Researcher: The target is a toxin from Caulobacter: MSGYRLSFLARRDIDDIRAYSKAQWGPRRAAAYLRDIQRAFDLVGSHPAAGRQDERLISVYRRHTVGSHVIFYRSASQMTLIVRILHQQMDPSSHL

The starting antibody Fv, with its heavy chain (HC) and light chain (LC) each numbered sequentially, is: VH: QVQLVQSGAELKKPGSSVKVSCKASGYTFTDSFVNWVKQAPGQGLEWIGRIYTPDGDTHYNQDFKDKATLTVDKSTNTAYMELSSLRSEDTAVYYCARNPNMYRLDWGQGTLVTVSS VL: DIQMTQSPSTLSASVGDRVTITCKASENVYRFLSWYQQKPGKAPKLLIYGISTLETGVPSRFSGSGSGTDFTLTISSLQPDDFATYYCGQTLSPPLTFGQGTKVEVK

The two are predicted to dock like this:
């Protein structure tokens, strides 16, 4: 059973998303959104093929959309590495 | 590339109102906030408020809640700010600025509103 | 409300100088810190977002750094096109707030 881990930058992305969501919509809505993101991590950790390969990136990365964000991940030593979680309107080539 | 194009300069008398438009050119009036910012002559940037384009939900700076009214027309990709009961201290350049994501603002070219007798 | 304080308010410099502008937030703004350049009669132009990410087309002599509440914009070697007013701004929490501005002018 494969798990996942967050890169250093992905952990900072989560902290930013939590803070922003709380500031915009309050703690209840923010917690719900973070649970959706957590479920998406669990999905790509258990089923790495669930996301799509991003044609604009080097072929090692896959992407999975949750809400307004895109999870970028790859395989790493029997685990899924969550590399970044970027807003869907950000250019991933500038951040990967 | 997205551009925000604002309506032209306005010369107004005290007591009147003005409606400034901000149209997203090239397209996508996406799920984002449109912000409005005032810059009085020789002054810095002061946030007026914002509107969330999908549902029209607004948040105003308390200093502007009785001055500005923000609306959006999704069919034309246009946001509007109406300033009421104009006074000389409302003379400023007014910018629209959108949040395409949580980290940045992209600015329109500005609209000079001049209020004088 | 999150207050943003820039320093200095005015900076005299020569072409080729290293220029440093600081911005302090009254509370943690995470990476929701951006820098804008404004020339007279023009709209603010985004230079840097997310503390340190350069916008497309912005010269590499511009850099941003910092964390939490303390942030710095650096111009490594000032060019004639860089004489302008610079603002930091936070996008975390309404009301959105900006520093008072730093005017970089010819020495």
């Amino acid at each position: 059973m494969s798990g996942y881990r967050l890169s250093f930058l992905a952990r900072r992305d989560i902290d930013d998303i939590r803070a922003y969501s709380k500031a915009q919509w309050g703690p209840r809505r923010a917690a719900a959104y973070l649970r959706d993101i957590q479920r998406a991590f669990d999905l790509v950790g258990s089923h790495p093929a669930a996301g799509r390969q991003d044609e604009r990136l080097i072929s090692v990365y896959r992407r999975h959309t949750v809400g307004s964000h895109v999870i970028f991940y790859r395989s790493a030593s029997q685990m899924t590495l969550i590399v970044r979680i970027l807003h869907q309107q950000m250019d991933p080539s500038s951040h990967l | 590339q997205v551009q925000l194009v604002q309506s032209g300069a306005e010369l107004k008398k005290p007591g009147s109102s003005v409606k400034v438009s901000c149209k997203a050119s090239g397209y996508t009036f996406t799920d984002s906030f449109v912000n409005w910012v005032k810059q009085a002559p020789g002054q810095g940037l002061e946030w007026i408020g914002r509107i969330y384009t999908p549902d029209g939900d607004t948040h105003y700076n308390q200093d502007f809640k009785d001055k500005a009214t923000l609306t959006v027309d999704k069919s034309t990709n246009t946001a509007y700010m109406e300033l009421s009961s104009l006074r000389s201290e409302d003379t400023a350049v007014y910018y629209c600025a959108r949040n395409p994501n949580m980290y940045r603002l992209d600015w329109g070219q500005g609209t000079l509103v001049t209020v004088s007798s | 409300d999150i207050q943003m304080t820039q320093s200095p308010s005015t900076l005299s410099a020569s072409v080729g100088d290293r220029v440093t502008i600081t911005c302090k937030a009254s509370e943690n703004v995470y990476r929701f810190l951006s820098w804008y350049q404004q020339k007279p009669g023009k709209a603010p132009k985004l230079l840097i977002y997310g503390i340190s990410t350069l916008e497309t087309g912005v010269p590499s002599r511009f850099s941003g750094s910092g964390s939490g509440t303390d942030f710095t914009l650096t111009i490594s070697s000032l060019q004639p096109d860089d004489f302008a007013t610079y603002y930091c701004g936070q996008t975390l929490s309404p009301p959105l707030t900006f520093g008072q501005g730093t005017k970089v002018e010819v020495k």

Modeller: Every structure and binding effect here is computed, not measured.

Researcher: Is predicted binding better after LC Leu92→Tyr, or not?

Modeller: Not better; about unchanged, so leucine stays. Either residue lies against target Ala19 and Ala23 and hydrogen-bonds to Gln24 through the backbone, so the ring seems to add little. Elsewhere, new hydrogen bonds to target His87 and Gln88 may offset LC Arg31's lost salt bridge with target Asp13.

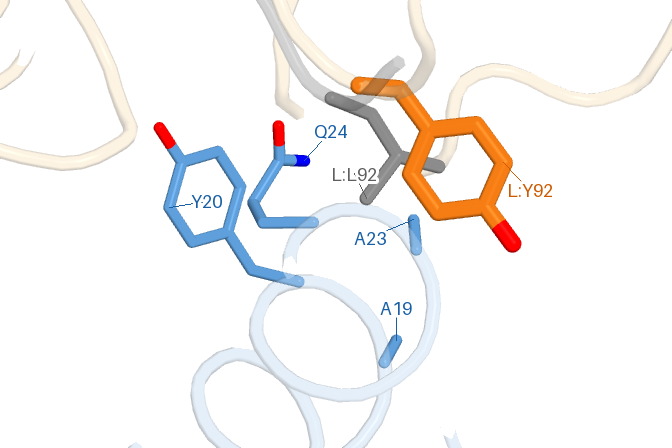
LC Leu92→Tyr beside target Ala19, Tyr20, Ala23 and Gln24, with the old side chain gray, the new one orange and the target's residues blue. Only one of the repeated predictions is pictured each time, with dashes for its possible hydrogen bonds; some don't hold up in repeat predictions, and the text doesn't count them.

Researcher: What verdict would you give HC Arg50→Val + HC Pro100→Ser + LC Ser93→Tyr?

Modeller: Very unfavourable; predicted binding drops sharply, and the complex cannot be modelled reliably. Valine cannot make HC Arg50's hydrogen bond to target Gln24, a plausible cost. The other two positions only grazed the target, but no single change can be blamed.

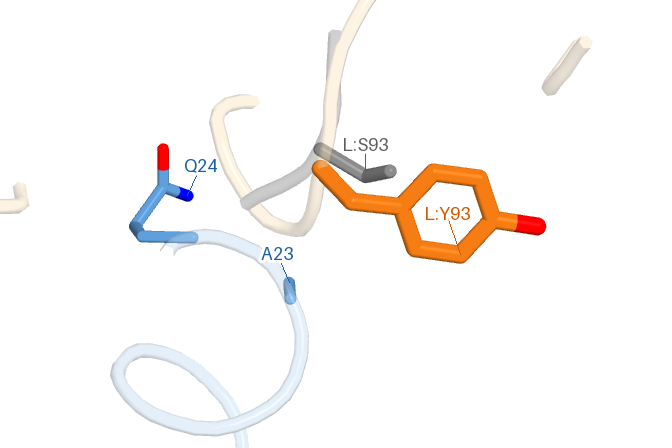
LC Ser93→Tyr near target Ala23 and Gln24, with the variant overlaid on the earlier pose.

Researcher: If we swap in HC Tyr103→Phe, does the binder hold the target any differently?

Modeller: Yes, it is predicted to lose hold. This CDR-H3 tyrosine rests against target Asp16 and Met90 and hydrogen-bonds to the aspartate. Phenylalanine keeps only the Met90 contact. Since just the hydroxyl is missing, its bond to the carboxylate probably matters.

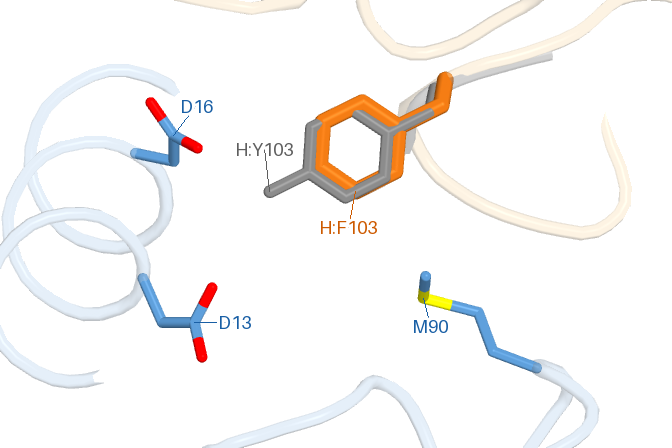
HC Tyr103→Phe with target Asp13, Asp16 and Met90.

Researcher: Claim: the HC Phe33→Met variant and the running best bind about equally. True or false?

Modeller: True, as predicted, so phenylalanine stays. Both side chains merely brush target Tyr20 and Gln24. LC Pro94 gains contact with that glutamine, while HC Arg50 loses its bond to it and LC Tyr49 leaves target His95, with no apparent net cost.

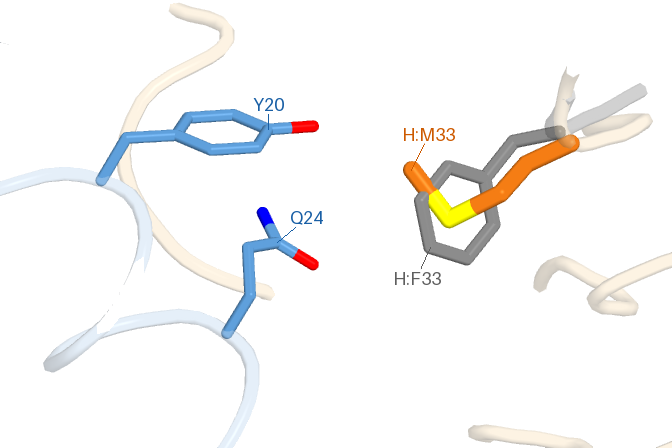
HC Phe33→Met near target Tyr20 and Gln24.

Researcher: Could you check whether LC Tyr30→Leu + LC Arg31→Tyr + LC Ser93→Trp gives the target a stronger partner?

Modeller: No, a far weaker one is predicted, with no dependable placement. LC Tyr30 lay against target Ala19, and LC Arg31 formed salt bridges with target Asp13 and Asp16. Removing the positive charge facing those acids is a likely cause, though the changes are not separated.

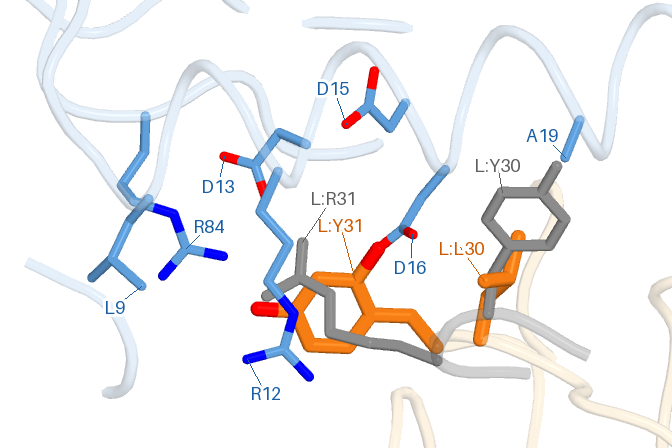
LC Arg31→Tyr and LC Tyr30→Leu with target Arg12, Asp13, Asp15, Asp16 and Ala19.

Researcher: Does LC Tyr30→Arg + LC Phe32→Tyr improve binding, or not?

Modeller: Not; the prediction is much worse, and the binder's position is uncertain. The original CDR-L1 rings covered target Ala19, Asp16 and Tyr20. A charge or an extra hydroxyl may fit poorly against this helix, but there are no reliable new contacts to judge by.

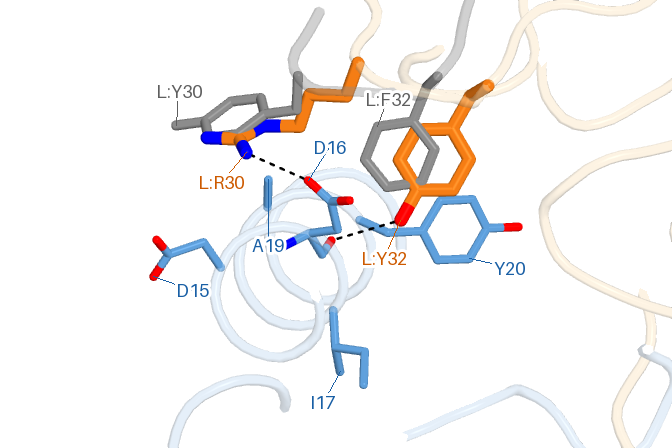
LC Tyr30→Arg and LC Phe32→Tyr with target Asp15, Asp16, Ala19 and Tyr20.

Researcher: What is your verdict on HC Val34→Ser + HC Asn101→His?

Modeller: Favourable; predicted binding goes up, and this becomes the running best. Histidine keeps the asparagine's contacts with target His87 and Met90 and adds Gln89, perhaps because its ring offers more surface. HC position 34 has no steady target contact either way, though it could contribute indirectly.

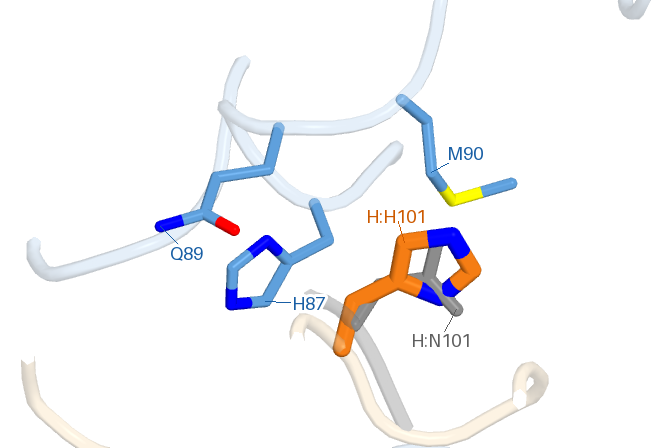
HC Asn101→His with target His87, Gln89 and Met90.

Researcher: With HC Phe29→Tyr swapped in, does the hold change?

Modeller: Yes, the modelled hold is better, and we carry the change forward. The CDR-H1 phenylalanine had no lasting contact, whereas tyrosine settles against target Gln89. A longer side chain with a polar tip plausibly suits this glutamine-bearing loop.

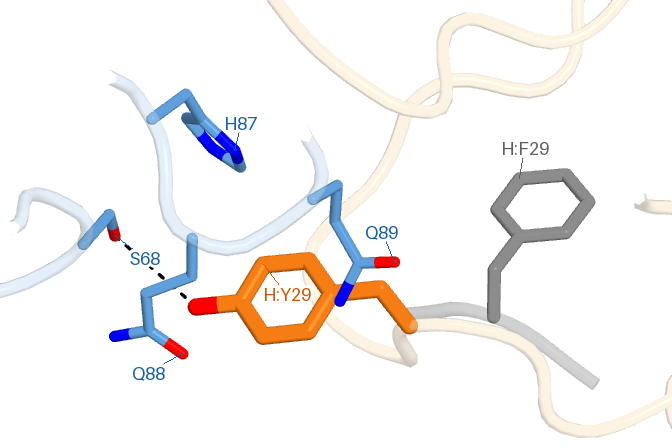
HC Phe29→Tyr near target Ser68, His87, Gln88 and Gln89.

Researcher: Claim: HC Asp31→Glu + HC Pro100→Gln + LC Phe32→Leu leaves binding about equal. True or false?

Modeller: False; the variant is predicted to bind better and becomes the running best. HC Gln100 makes a backbone hydrogen bond to target His87, which proline only grazed. LC Leu32 keeps target Tyr20 but gives up Asp16, while LC Arg31 gains a backbone bond to that aspartate and LC Tyr30 reaches target Asp15. The smaller leucine may let CDR-L1 settle closer. HC position 31 still just skims target Ser68, and the credit cannot be divided from this step.

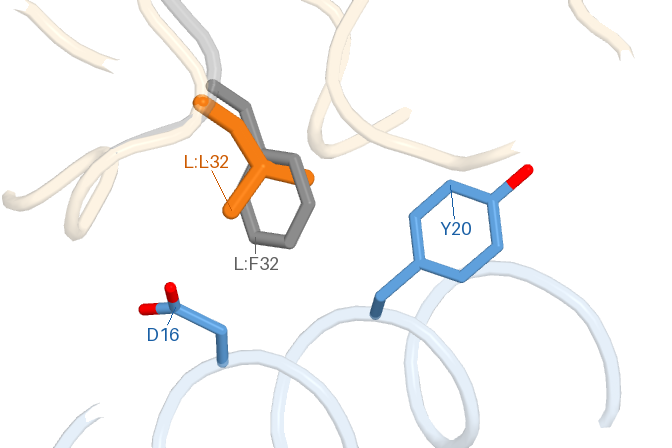
LC Phe32→Leu with target Asp16 and Tyr20.

Researcher: Would HC Glu31→His + HC Tyr52→Phe make a stronger partner?

Modeller: No, an equivalent one in the predictions, so neither change is kept. HC Phe52 sits more fully against target Trp25 than tyrosine did, and HC His31 loses the faint touch on target Ser68. Both effects may be small, or they may cancel.

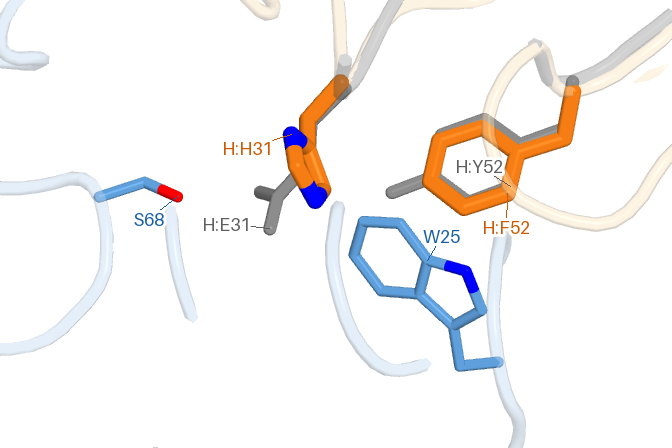
HC Tyr52→Phe and HC Glu31→His with target Trp25 and Ser68.

Researcher: Is binding better after HC Glu31→Asp, or not?

Modeller: Not better; computed binding is about the same, and glutamate stays. Either acid only skims target Ser68. This reversal suggests the earlier gain came from HC Gln100, LC Leu32 or both.

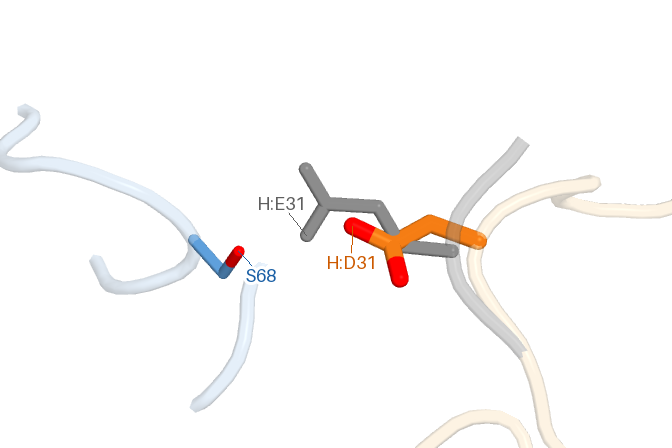
HC Glu31→Asp near target Ser68.

Researcher: What verdict would you give HC Arg50→Tyr + LC Ser93→Ala?

Modeller: Very unfavourable; predicted binding falls steeply, and the binder sits differently on the target. HC Tyr50 meets target Phe8 instead of bonding to Gln24, and LC Ala93 moves from target Ala23 and Gln24 to skim residues 5 to 8 and Leu81. The two original polar side chains may help set the orientation.

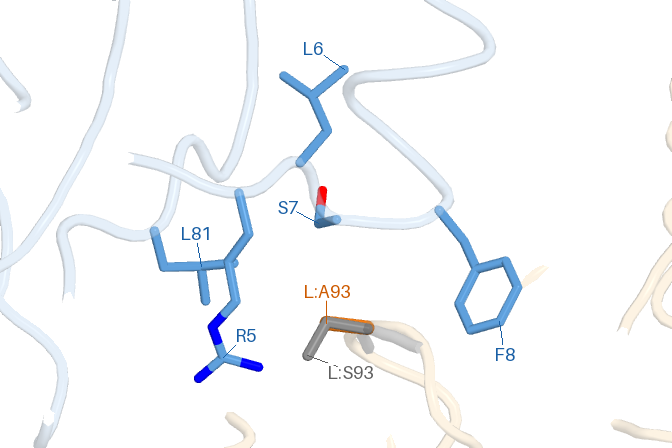
LC Ser93→Ala near target Arg5, Leu6, Ser7, Phe8 and Leu81, with the old binder overlaid on the new pose.

Researcher: If we swap in HC Asn99→Trp + LC Ser93→Ile, is the hold any different?

Modeller: Yes, it is predicted to be far weaker. HC Asn99 hydrogen-bonds to target Tyr20; tryptophan only leans against it. LC Ile93 grazes target Ala23 but no longer Gln24. Trading polar groups for bulk seems costly, even though HC Thr28 gains a hydrogen bond to target Gln89.

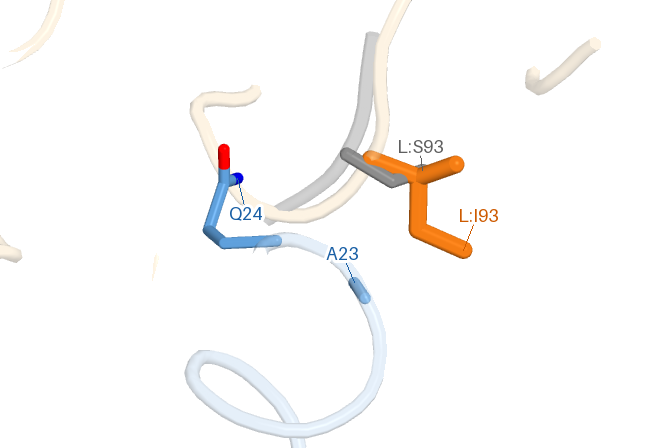
LC Ser93→Ile near target Ala23 and Gln24.

Researcher: Claim: the HC Tyr29→Phe + HC His101→Asp + LC Glu55→Gln variant binds about as well as the running best. True or false?

Modeller: False; its modelled binding is much worse, and the binder shifts. HC position 29 loses target Gln89, and the short, charged HC Asp101 loses target His87, Gln89 and Met90. LC position 55 has no steady contact before or after. Releasing that stretch of the target probably explains the drop.

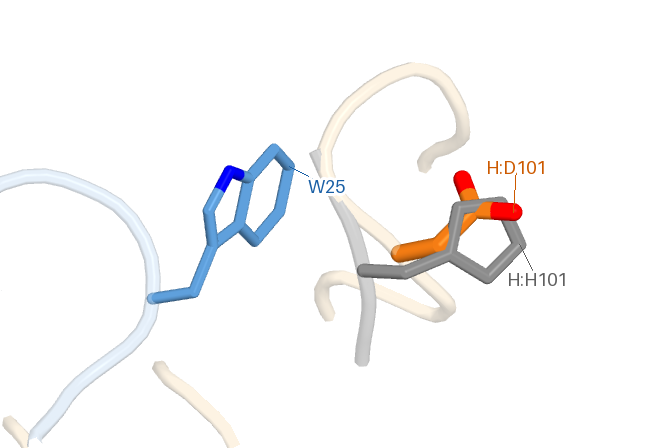
HC His101→Asp and target Trp25, with the old binder overlaid on the new pose.

Researcher: Could you check whether HC Tyr29→Arg gives a stronger partner?

Modeller: No, a comparable one is predicted, so tyrosine stays. Arginine lies against target Gln88 instead of Gln89. Reaching this loop with a long, polar-tipped side chain seems to matter more than having a ring.

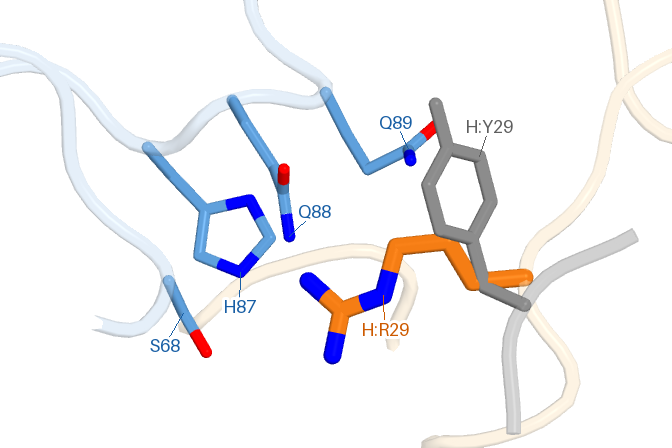
HC Tyr29→Arg near target Ser68, His87, Gln88 and Gln89.

Researcher: Is binding better after HC Tyr52→Gln + LC Arg31→Gly + LC Leu92→Phe, or not?

Modeller: Not. It is predicted to be far worse, with no trustworthy arrangement of the complex. Glycine cannot supply LC Arg31's salt bridges to target Asp13 and Asp16, making it my main suspect. The other changes, beside target Trp25 and Ala19, could also contribute.

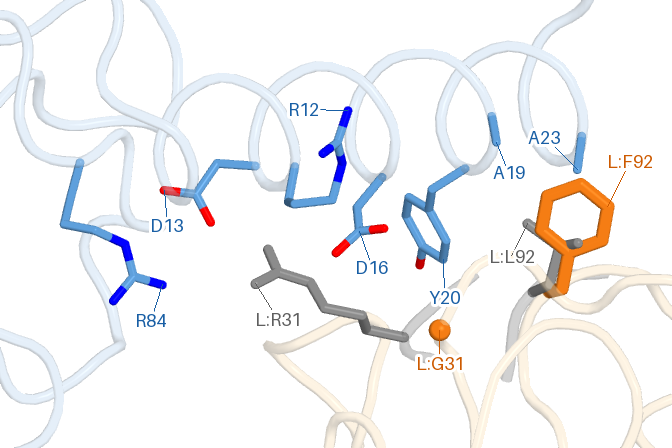
LC Leu92→Phe and LC Arg31→Gly near target Asp13, Asp16, Ala19 and Ala23, with the variant overlaid on the earlier pose.

Researcher: And your verdict on HC Tyr29→Asn + LC Tyr30→Lys?

Modeller: Unfavourable; predicted binding goes down. HC Asn29 still touches target Gln89, and LC Lys30 keeps target Asp15 and Ala19, even adding a salt bridge to the aspartate. LC Arg31 does lose its backbone bond to target Asp16, but the contacts do not clearly explain the decline.

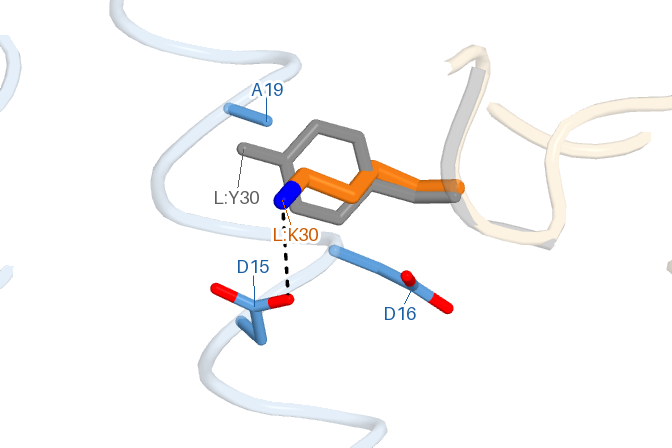
LC Tyr30→Lys with target Asp15, Asp16 and Ala19.

Researcher: Does swapping in HC Gln100→Glu + HC Met102→Val + LC Tyr30→Lys alter the hold?

Modeller: Yes, the predicted hold is much weaker, and no binding position is convincing. HC Met102 spanned target Asp16, Ile17 and Tyr20, which short, branched valine may not manage. Both other changes introduce charge, beside target His87 and Ala19, so the cause remains open.

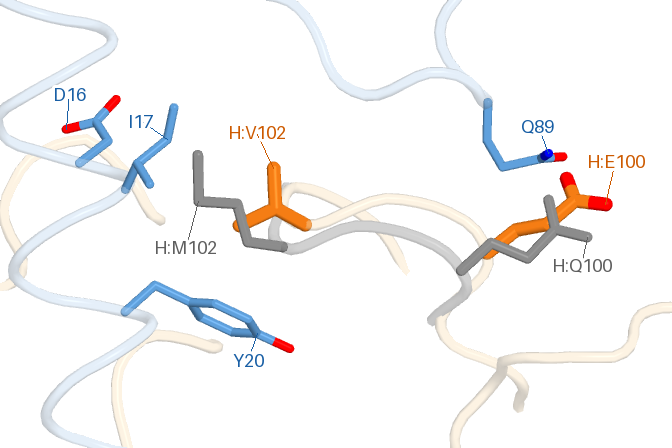
HC Met102→Val and HC Gln100→Glu near target Asp16, Ile17, Tyr20 and Gln89, with the variant overlaid on the earlier pose.

Researcher: Which design is best overall?

Modeller: The one carrying HC Phe29→Tyr + HC Asp31→Glu + HC Val34→Ser + HC Pro100→Gln + HC Asn101→His + LC Phe32→Leu. It is predicted to bind far better than the start, with a confidently modelled interface: VH: QVQLVQSGAELKKPGSSVKVSCKASGYTYTESFSNWVKQAPGQGLEWIGRIYTPDGDTHYNQDFKDKATLTVDKSTNTAYMELSSLRSEDTAVYYCARNQHMYRLDWGQGTLVTVSS VL: DIQMTQSPSTLSASVGDRVTITCKASENVYRLLSWYQQKPGKAPKLLIYGISTLETGVPSRFSGSGSGTDFTLTISSLQPDDFATYYCGQTLSPPLTFGQGTKVEVK

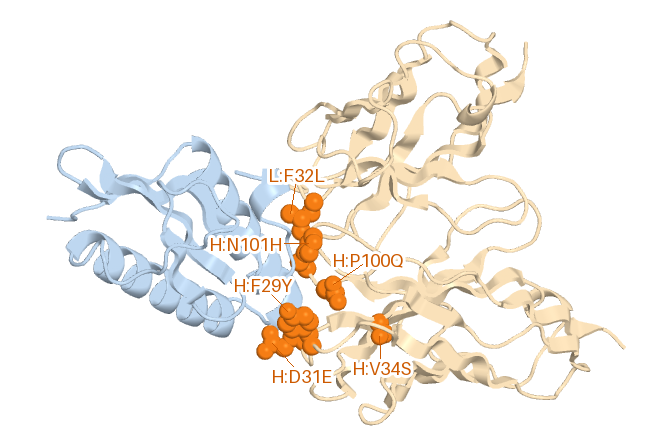
The final complex, with the target pale blue, the binder pale orange and side chains that differ from the start as orange spheres.

Researcher: What does this target want from a binder?

Modeller: The predictions favour gripping two regions. On the helix from target Asp13 to Gln24, they favour a positive charge at LC Arg31 and a hydroxyl at HC Tyr103 facing the acids. HC Met102 and LC Tyr30, Leu32 and Leu92 provide hydrophobic cover, while HC Asn99 and Arg50 hydrogen-bond to target Tyr20 and Gln24. Along target His87 to Met90, they favour histidine at HC 101, a backbone bond from HC Gln100, and tyrosine or arginine at HC 29. HC position 31 looks tolerant.

They disfavour removing HC Tyr103's hydroxyl. Variants replacing HC Arg50 or LC Tyr30, Arg31 or Ser93, or putting acids at HC 100 or 101, also fare poorly, though always alongside other changes. An added salt bridge or a bulkier side chain does not by itself promise better predicted binding.